The target was the bacterial large ribosomal subunit protein uL18.

Target sequence: MTKNINRKYKVSNKIKAVSKKPRLVVFRSNKEIYAQIVDIDGKILASASSLKTSGKNKTLAAKDVGVYLAEQAKSKKITDIVFDRRCYKYHGRIAALAEGARSAGLNF

Starting binder sequence: SEEEEEREELIERFEFMLEYAKKIIDSKRLRREVNRVARRFKRVLKEAGRDESVEEIDRLIEELIRILARA

Structure prediction before any mutation:
């Protein structure tokens, strides 16, 4: 029985209710990293993954995911977002992805 | 214990990710794939040993990543 996932989810929902900016949401496995930019209604505006970056250092691959995601967002004139890392700590590959996205022009 | 905490963290991440995937995926085909992963997750919780279940849950997270990348 998986109790209290709703507690973490409720905090995230409160952030969404305050901000109207699109959210950059990140998910990570030991091998891969994935991110999406979604609007307040849940529509996917951009997405990127490390799935096709074989042979790369995982941290460098995460940075590249951030860069690619930012380039997609900018092509749709989206530059201001909220970074939503959920249950992940802000370090390692999560931080590298954020660095890549910022370096390519996203504001958060 | 630390191992129990690691397993619980992965379970929470998977369950949150599963809820997220169900919320944003409209494709009936992709939802069937999500449901397949959810069934494997249930089996992992019932059958696997602690160390094996940690590794299997991580693989299930990776499978959800692959499904989301196609959405």
């Amino acid at each position: 029985m998986t109790k209290n996932i709703n507690r973490k989810y409720k905090v995230s929902n409160k952030i969404k209710a305050v901000s109207k900016k699109p959210r950059l949401v990140v998910f990570r496995s030991n091998k891969e990293i994935y991110a999406q930019i979604v609007d307040i209604d849940g529509k996917i505006l951009a997405s990127a993954s490390s799935l096709k970056t074989s042979g790369k250092n995982k941290t460098l691959a995460a940075k590249d995911v951030g860069v690619y995601l930012a380039e997609q967002a900018k092509s749709k004139k989206i530059t201001d977002i909220v970074f939503d890392r959920r249950c992940y700590k802000y370090h390692g590959r999560i931080a590298a992805l954020a660095e890549g996205a910022r370096s390519a022009g996203l504001n958060f | 214990s630390e191992e129990e905490e690691e397993r619980e963290e992965l379970i929470e991440r998977f369950e949150f990710m599963l809820e997220y995937a169900k919320k944003i995926i409209d494709s009936k085909r992709l939802r069937r794939e999500v449901n397949r992963v959810a069934r494997r997750f249930k089996r992992v919780l019932k059958e696997a040993g602690r160390d094996e279940s940690v590794e299997e849950i991580d693989r299930l997270i990776e499978e959800l990543i692959r499904i989301l990348a196609r959405a």

All structures and changes in binding described here were computed, and none was measured.

The first variant, L68Q, had weaker predicted binding than the starting design. In helix 3 of the binder, L68 had rested against the target's F27 and Y34, with a backbone hydrogen bond to Y34. Glutamine still touched both rings but bonded to the target's Q36 instead, and the pose shifted. A polar amide was probably a poorer partner for these rings than leucine.

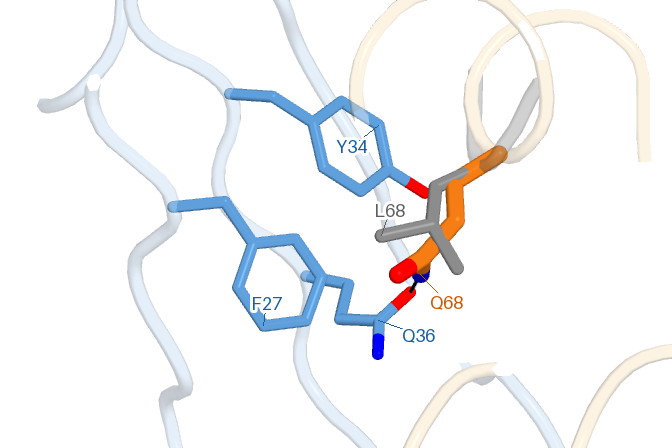
L68Q near the target's F27, Y34 and Q36, with the old side chain in gray, the new one in orange and target residues in blue. Throughout, dashed lines are the polar contacts of just the one model drawn; some don't hold up in repeat predictions, and the text doesn't count them.

With I65H, computed binding went down sharply. Also in helix 3, I65 had lain against the target's F27, R28, E32, Y34 and L51. The histidine variant had no reliable pose, so its contacts could not be read, but the polar imidazole may have suited this partly hydrophobic site poorly.

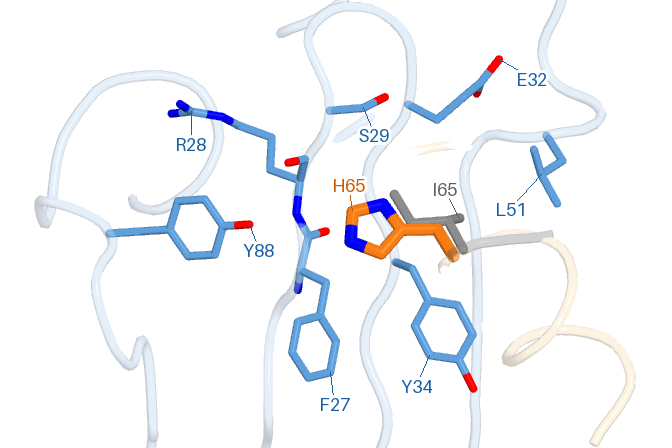
I65H, laid onto the earlier design's pose, among the target's F27, R28, E32, Y34 and L51.

I65K was inferior by the score. The binder adopted a different pose, in which lysine only grazed the target's L51. The cost of burying a charge where isoleucine had been could explain the rearrangement.

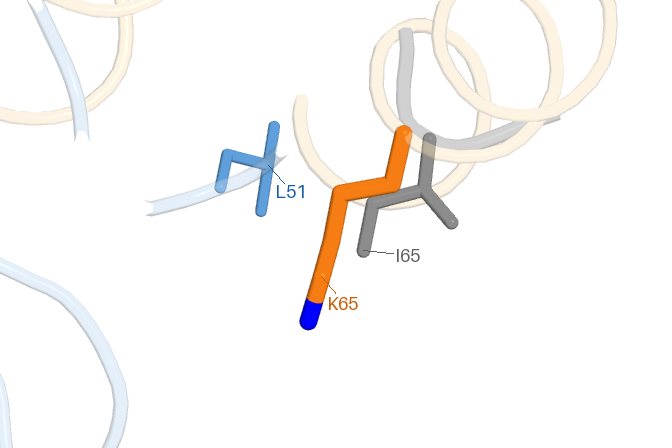
I65K beside the target's L51, with the old binder laid onto the new pose.

Y20F, in helix 1, weakened predicted binding. Phenylalanine preserved the tyrosine's packing against the target's V25 and F27 but lost its hydrogen bond to Q36. Since the two side chains differ only by a hydroxyl, that bond probably contributed.

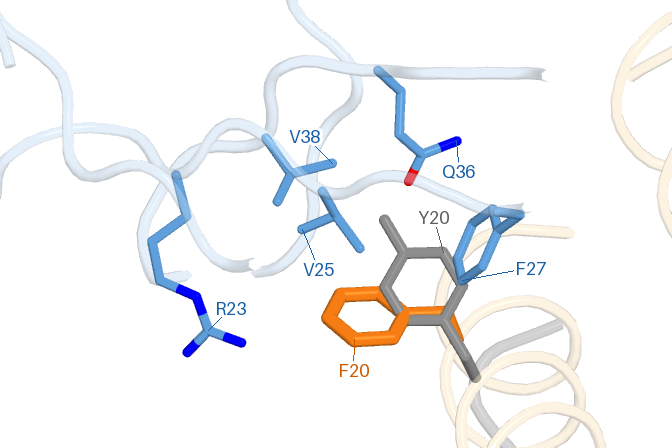
Y20F with the target's V25, F27 and Q36.

Computed binding went up with L10N, which became the current lead. Neither leucine nor asparagine at this helix 1 position touched the target consistently, although the binder's I24 gained a contact with the target's G42. The effect may have been indirect, and the contacts did not establish its cause.

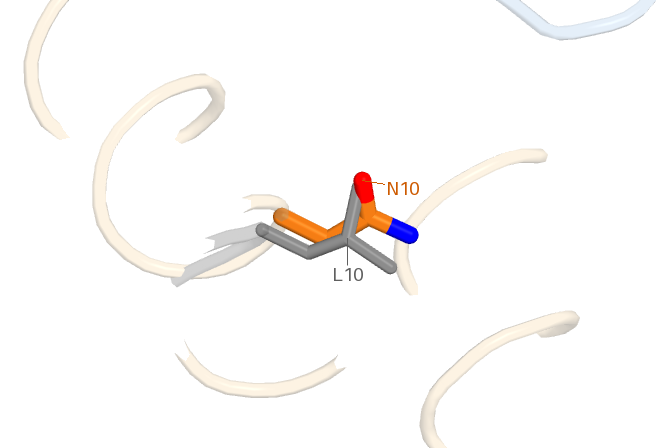
L10N, with no target residue close enough to be drawn.

D58E gave weaker predicted binding than this new lead. From helix 3, D58 had touched the target's loop residues S29 and N30, hydrogen bonding to both the backbone and the side chain of N30. Glutamate kept only the backbone bond and the packing on N30. The binder's R13 gained a bond to the backbone of the target's C87, but its R66 lost a salt bridge to the target's E32. The extra methylene likely carried the carboxylate beyond its best position.

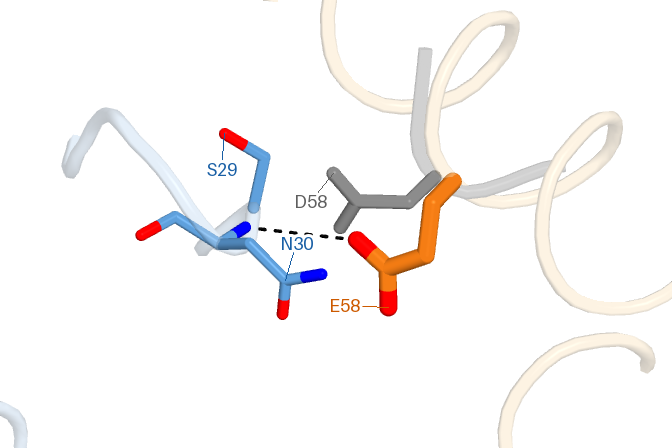
D58E next to the target's S29 and N30.

E62Y was far inferior by the score. E62, in helix 3, had contacted the target's S29, K31 and E32. Although tyrosine removed a negative charge from beside E32, no dependable pose emerged. The bulky ring may have crowded the loop, or the glutamate may have been useful near K31.

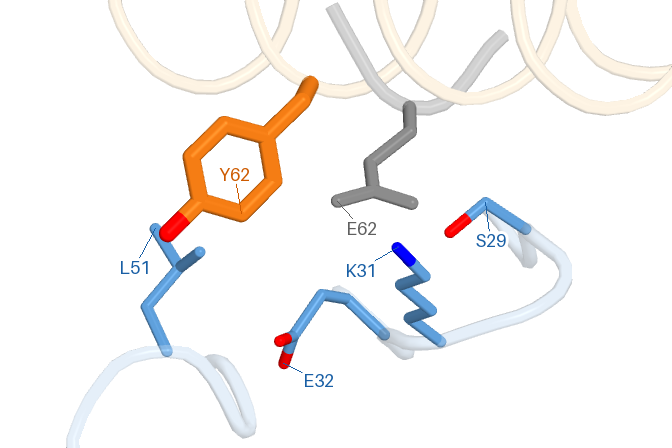
E62Y near the target's S29, K31, E32 and L51.

Predicted binding fell with R66M. Methionine maintained this helix 3 position's contact with the target's L51 but could not reproduce the arginine's salt bridge to E32. Hydrophobic packing alone apparently did not make up for the charge pair.

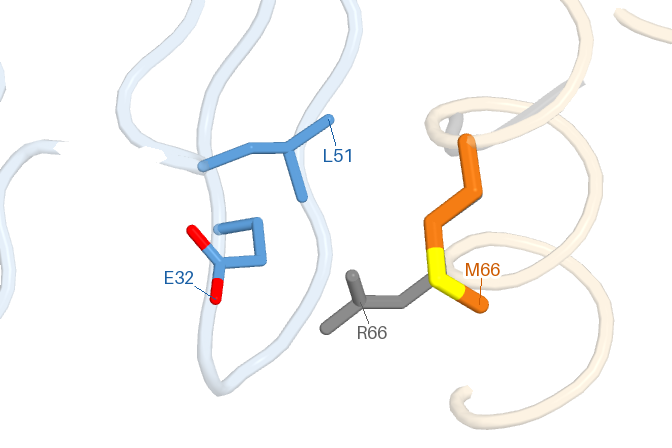
R66M with the target's E32 and L51.

D58T made computed binding go down steeply and left the pose uncertain. Threonine is uncharged and branches close to the backbone, so it probably could not reproduce the aspartate's hydrogen bonds to the target's N30.

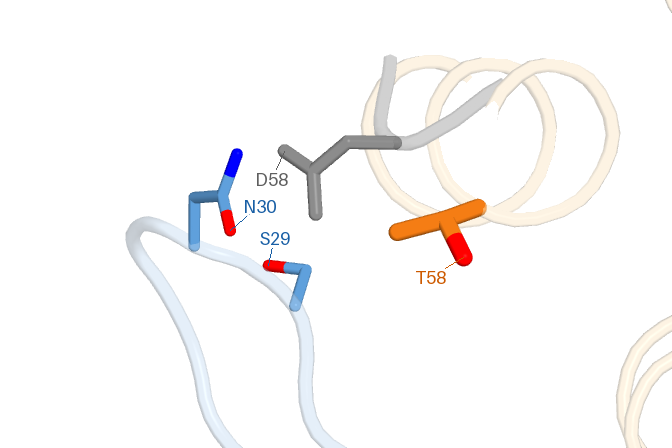
D58T beside the target's S29 and N30.

Y20F, now made in the lead carrying L10N, was again inferior by the score. The ring touched the target's F27, Q36 and V38, but lost contact with V25 and the hydrogen bond to Q36. The binder's R13 gained a bond to the target's C87 backbone. Losing the Q36 bond in both backgrounds strengthened the case for the hydroxyl.

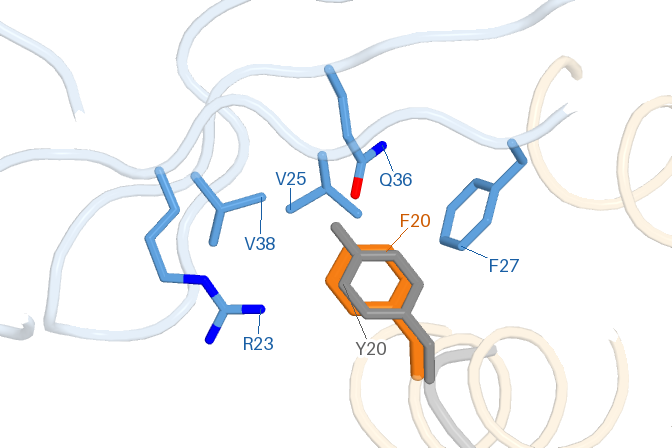
Y20F among the target's V25, F27, Q36 and V38.

Predicted binding was much weaker with F16R. In helix 1, F16 had nestled against the target's F27, R86 and C87, whereas arginine left F27 and only brushed the other two. The binder's R13 bonded to the C87 backbone, but its I24 and I65 lost contact with the target's G42 and L51, respectively, and L68 lost its backbone bond to the target's Y34. Removing the ring and placing a positive charge near R86 probably both did harm.

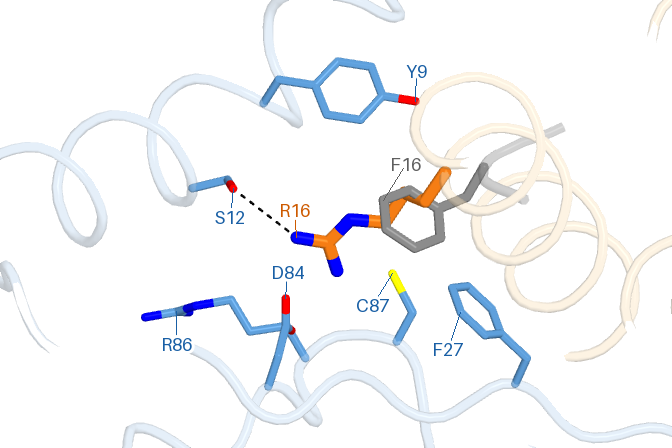
F16R near the target's F27, D84, R86 and C87.

F16L also lowered computed binding, though less severely. Leucine reached only the target's C87. The binder's R13 again gained its bond, while the I24 contact with the target's G42 and the L68 backbone bond again disappeared. Hydrophobicity alone seemed insufficient here, with the broad phenyl ring needed to span the target's F27 and R86.

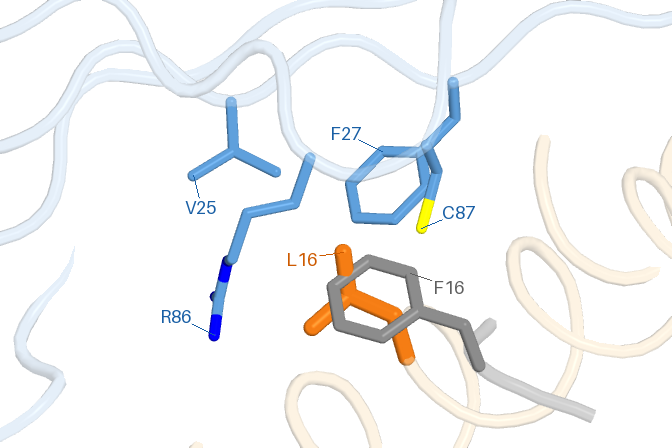
F16L with the target's V25, F27, R86 and C87.

I65F proved inferior by the score. The pose shifted, and the ring lay against the target's Y34, Q36 and S49, retaining only Y34 of the isoleucine's partners. The binder's D58 lost its bond to the target's N30 side chain, and E62 drew away from the target's K31 and E32. The new packing apparently did not repay these losses.

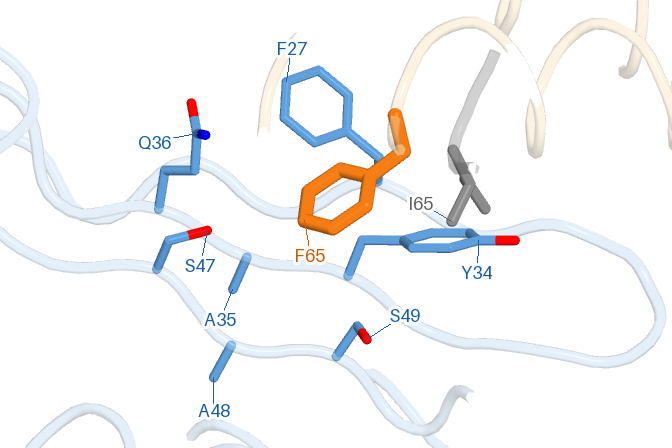
I65F near the target's Y34, Q36 and S49.

With I65V, predicted binding dropped by a wide margin. Valine, one carbon smaller, touched only the target's Y34. The binder's D58, E62 and R66 also lost their respective interactions with the target's S29, K31 and E32. Underfilling this site seemed to loosen the neighboring part of helix 3.

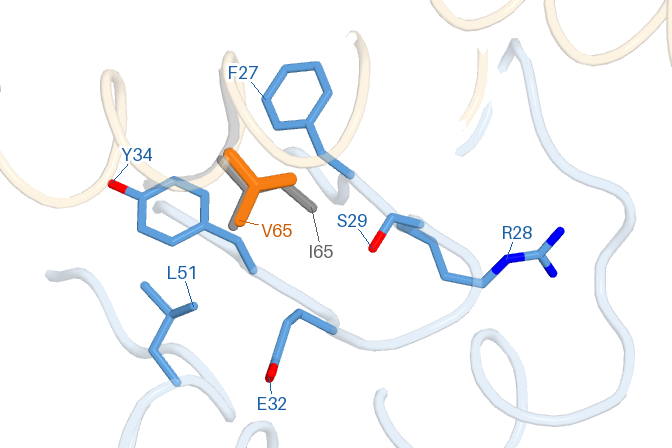
I65V among the target's F27, R28, E32, Y34 and L51.

M17W sent computed binding far down. In helix 1, M17 had touched only the target's F27, and tryptophan added V25 and Y34. The binder's R13 also reached the target's C87. However, its I24 left the target's G42, and its R66 lost the salt bridge to E32 and came near the target's like-charged K31. The large indole may have gained its contacts by displacing the rest of the interface.

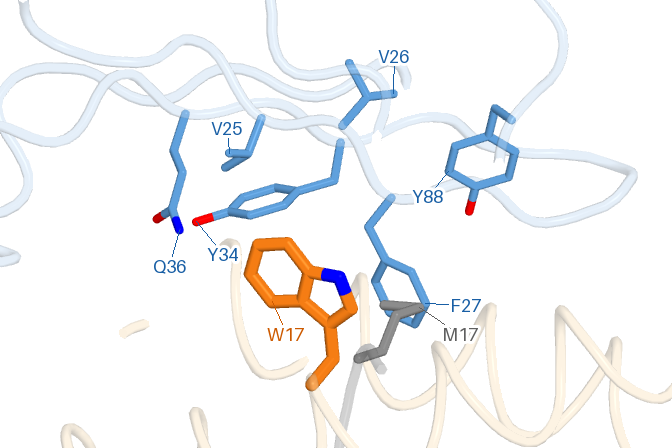
M17W with the target's V25, F27 and Y34.

D58S was markedly inferior by the score and yielded no trustworthy pose. Serine lacks threonine's branch yet fared similarly, which suggested that the missing carboxylate was the shared problem. Glutamate, which retained that group, had cost less.

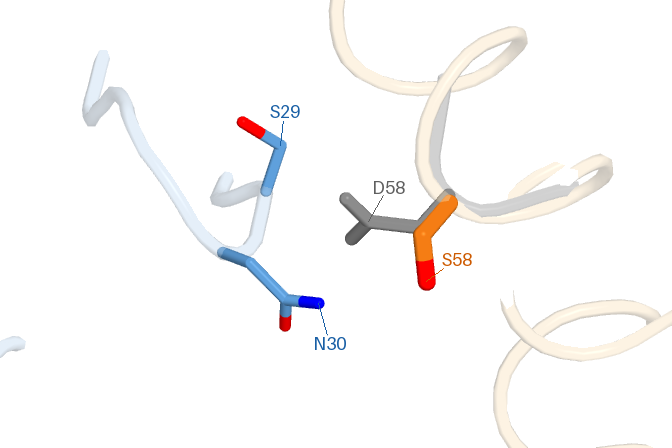
D58S, laid onto the earlier design's pose, beside the target's S29 and N30.

Predicted binding was weaker with I65L. Leucine kept the contacts with the target's R28, E32, Y34 and L51 but exchanged F27 for I33, while the binder's R13 gained a contact with the target's C87. Because leucine and isoleucine are isomers, the difference probably came from shape.

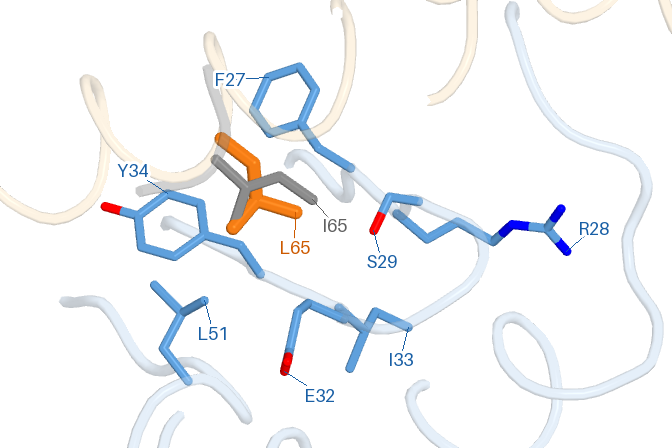
I65L among the target's F27, R28, E32, I33, Y34 and L51.

I65Y was superior by the score and joined L10N in the current lead. The pose shifted, and tyrosine lay against the target's Y34, S47, A48, S49 and L51, with a hydrogen bond to the A48 backbone. As with phenylalanine, the binder's D58 lost its bond to the target's N30 side chain and E62 left the target's K31, here also escaping the like charge of E32. The binder's I61 gained the target's Y34, and R13 touched the target's R28 and bonded to N30. The contrast with I65F suggested that the hydroxyl anchored the ring and made the shift worthwhile.

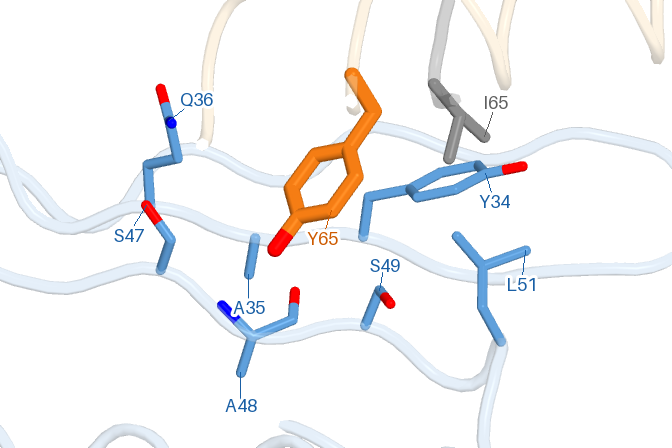
I65Y with the target's Y34, S47, A48, S49 and L51.

Computed binding went up with R13M, and this substitution was carried forward too. R13, in helix 1, had hydrogen bonded to the target's N30 but held its positive charge close to the target's R28. Methionine gave up that bond and settled against F27 and R28. The binder's L68 also gained a contact with the target's F27, while Y65 lost one with the target's S47. Relief of charge repulsion, together with hydrophobic packing, probably outweighed the losses.

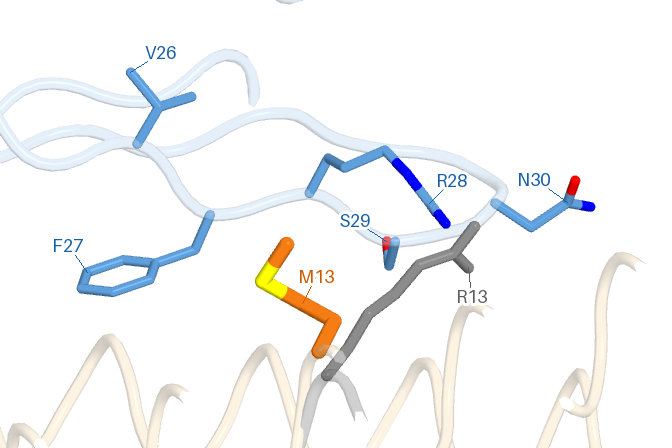
R13M near the target's F27, R28 and N30.

The best design overall was L10N + R13M + I65Y, with far stronger predicted binding than the start and a confidently modelled interface. In this model, the target's R28 also formed a salt bridge with the binder's E9 and a hydrogen bond with N10.

Final binder sequence: SEEEEEREENIEMFEFMLEYAKKIIDSKRLRREVNRVARRFKRVLKEAGRDESVEEIDRLIEELYRILARA

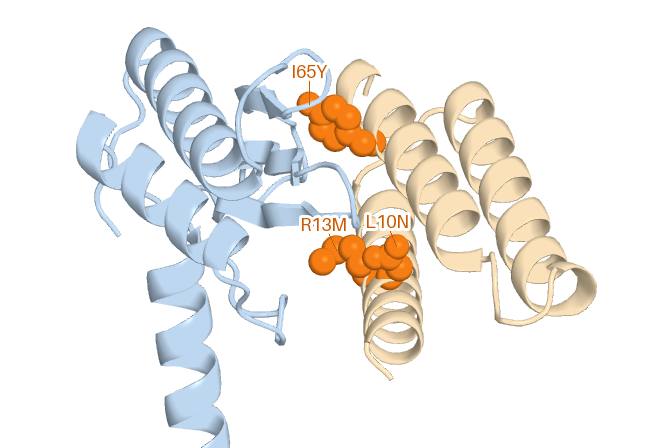
The whole final complex, with the target in pale blue, the binder in pale orange and the side chains that differ from the start as orange spheres.

For this target, the predictions favored a binder that covered the strand residues V25, F27 and Y34 with closely fitted hydrophobic side chains and added well-placed hydrogen bonds around them. On binder helix 1, that meant methionine at 13, phenylalanine at 16, methionine rather than tryptophan at 17, and tyrosine at 20 to bond to the target's Q36. Asparagine at 10 was favored for less certain reasons. On helix 3, the preferred residues were aspartate at 58 for the target's N30 loop, tyrosine at 65 to reach the target's A48 backbone, and leucine at 68 against the target's F27. Glutamate at 62 and arginine at 66 were also worth keeping, although they were tested only before the pose shifted.

The predictions argued against placing positive charge at binder positions 13 and 16, near the target's R28 and R86, and against removing the carboxylate at 58 or the hydroxyl at 20. They also disfavored smaller side chains at 16 and 65, and added bulk at 17 and 62. At 65, a larger ring was favored only when it also supplied a hydrogen bond to the target's backbone.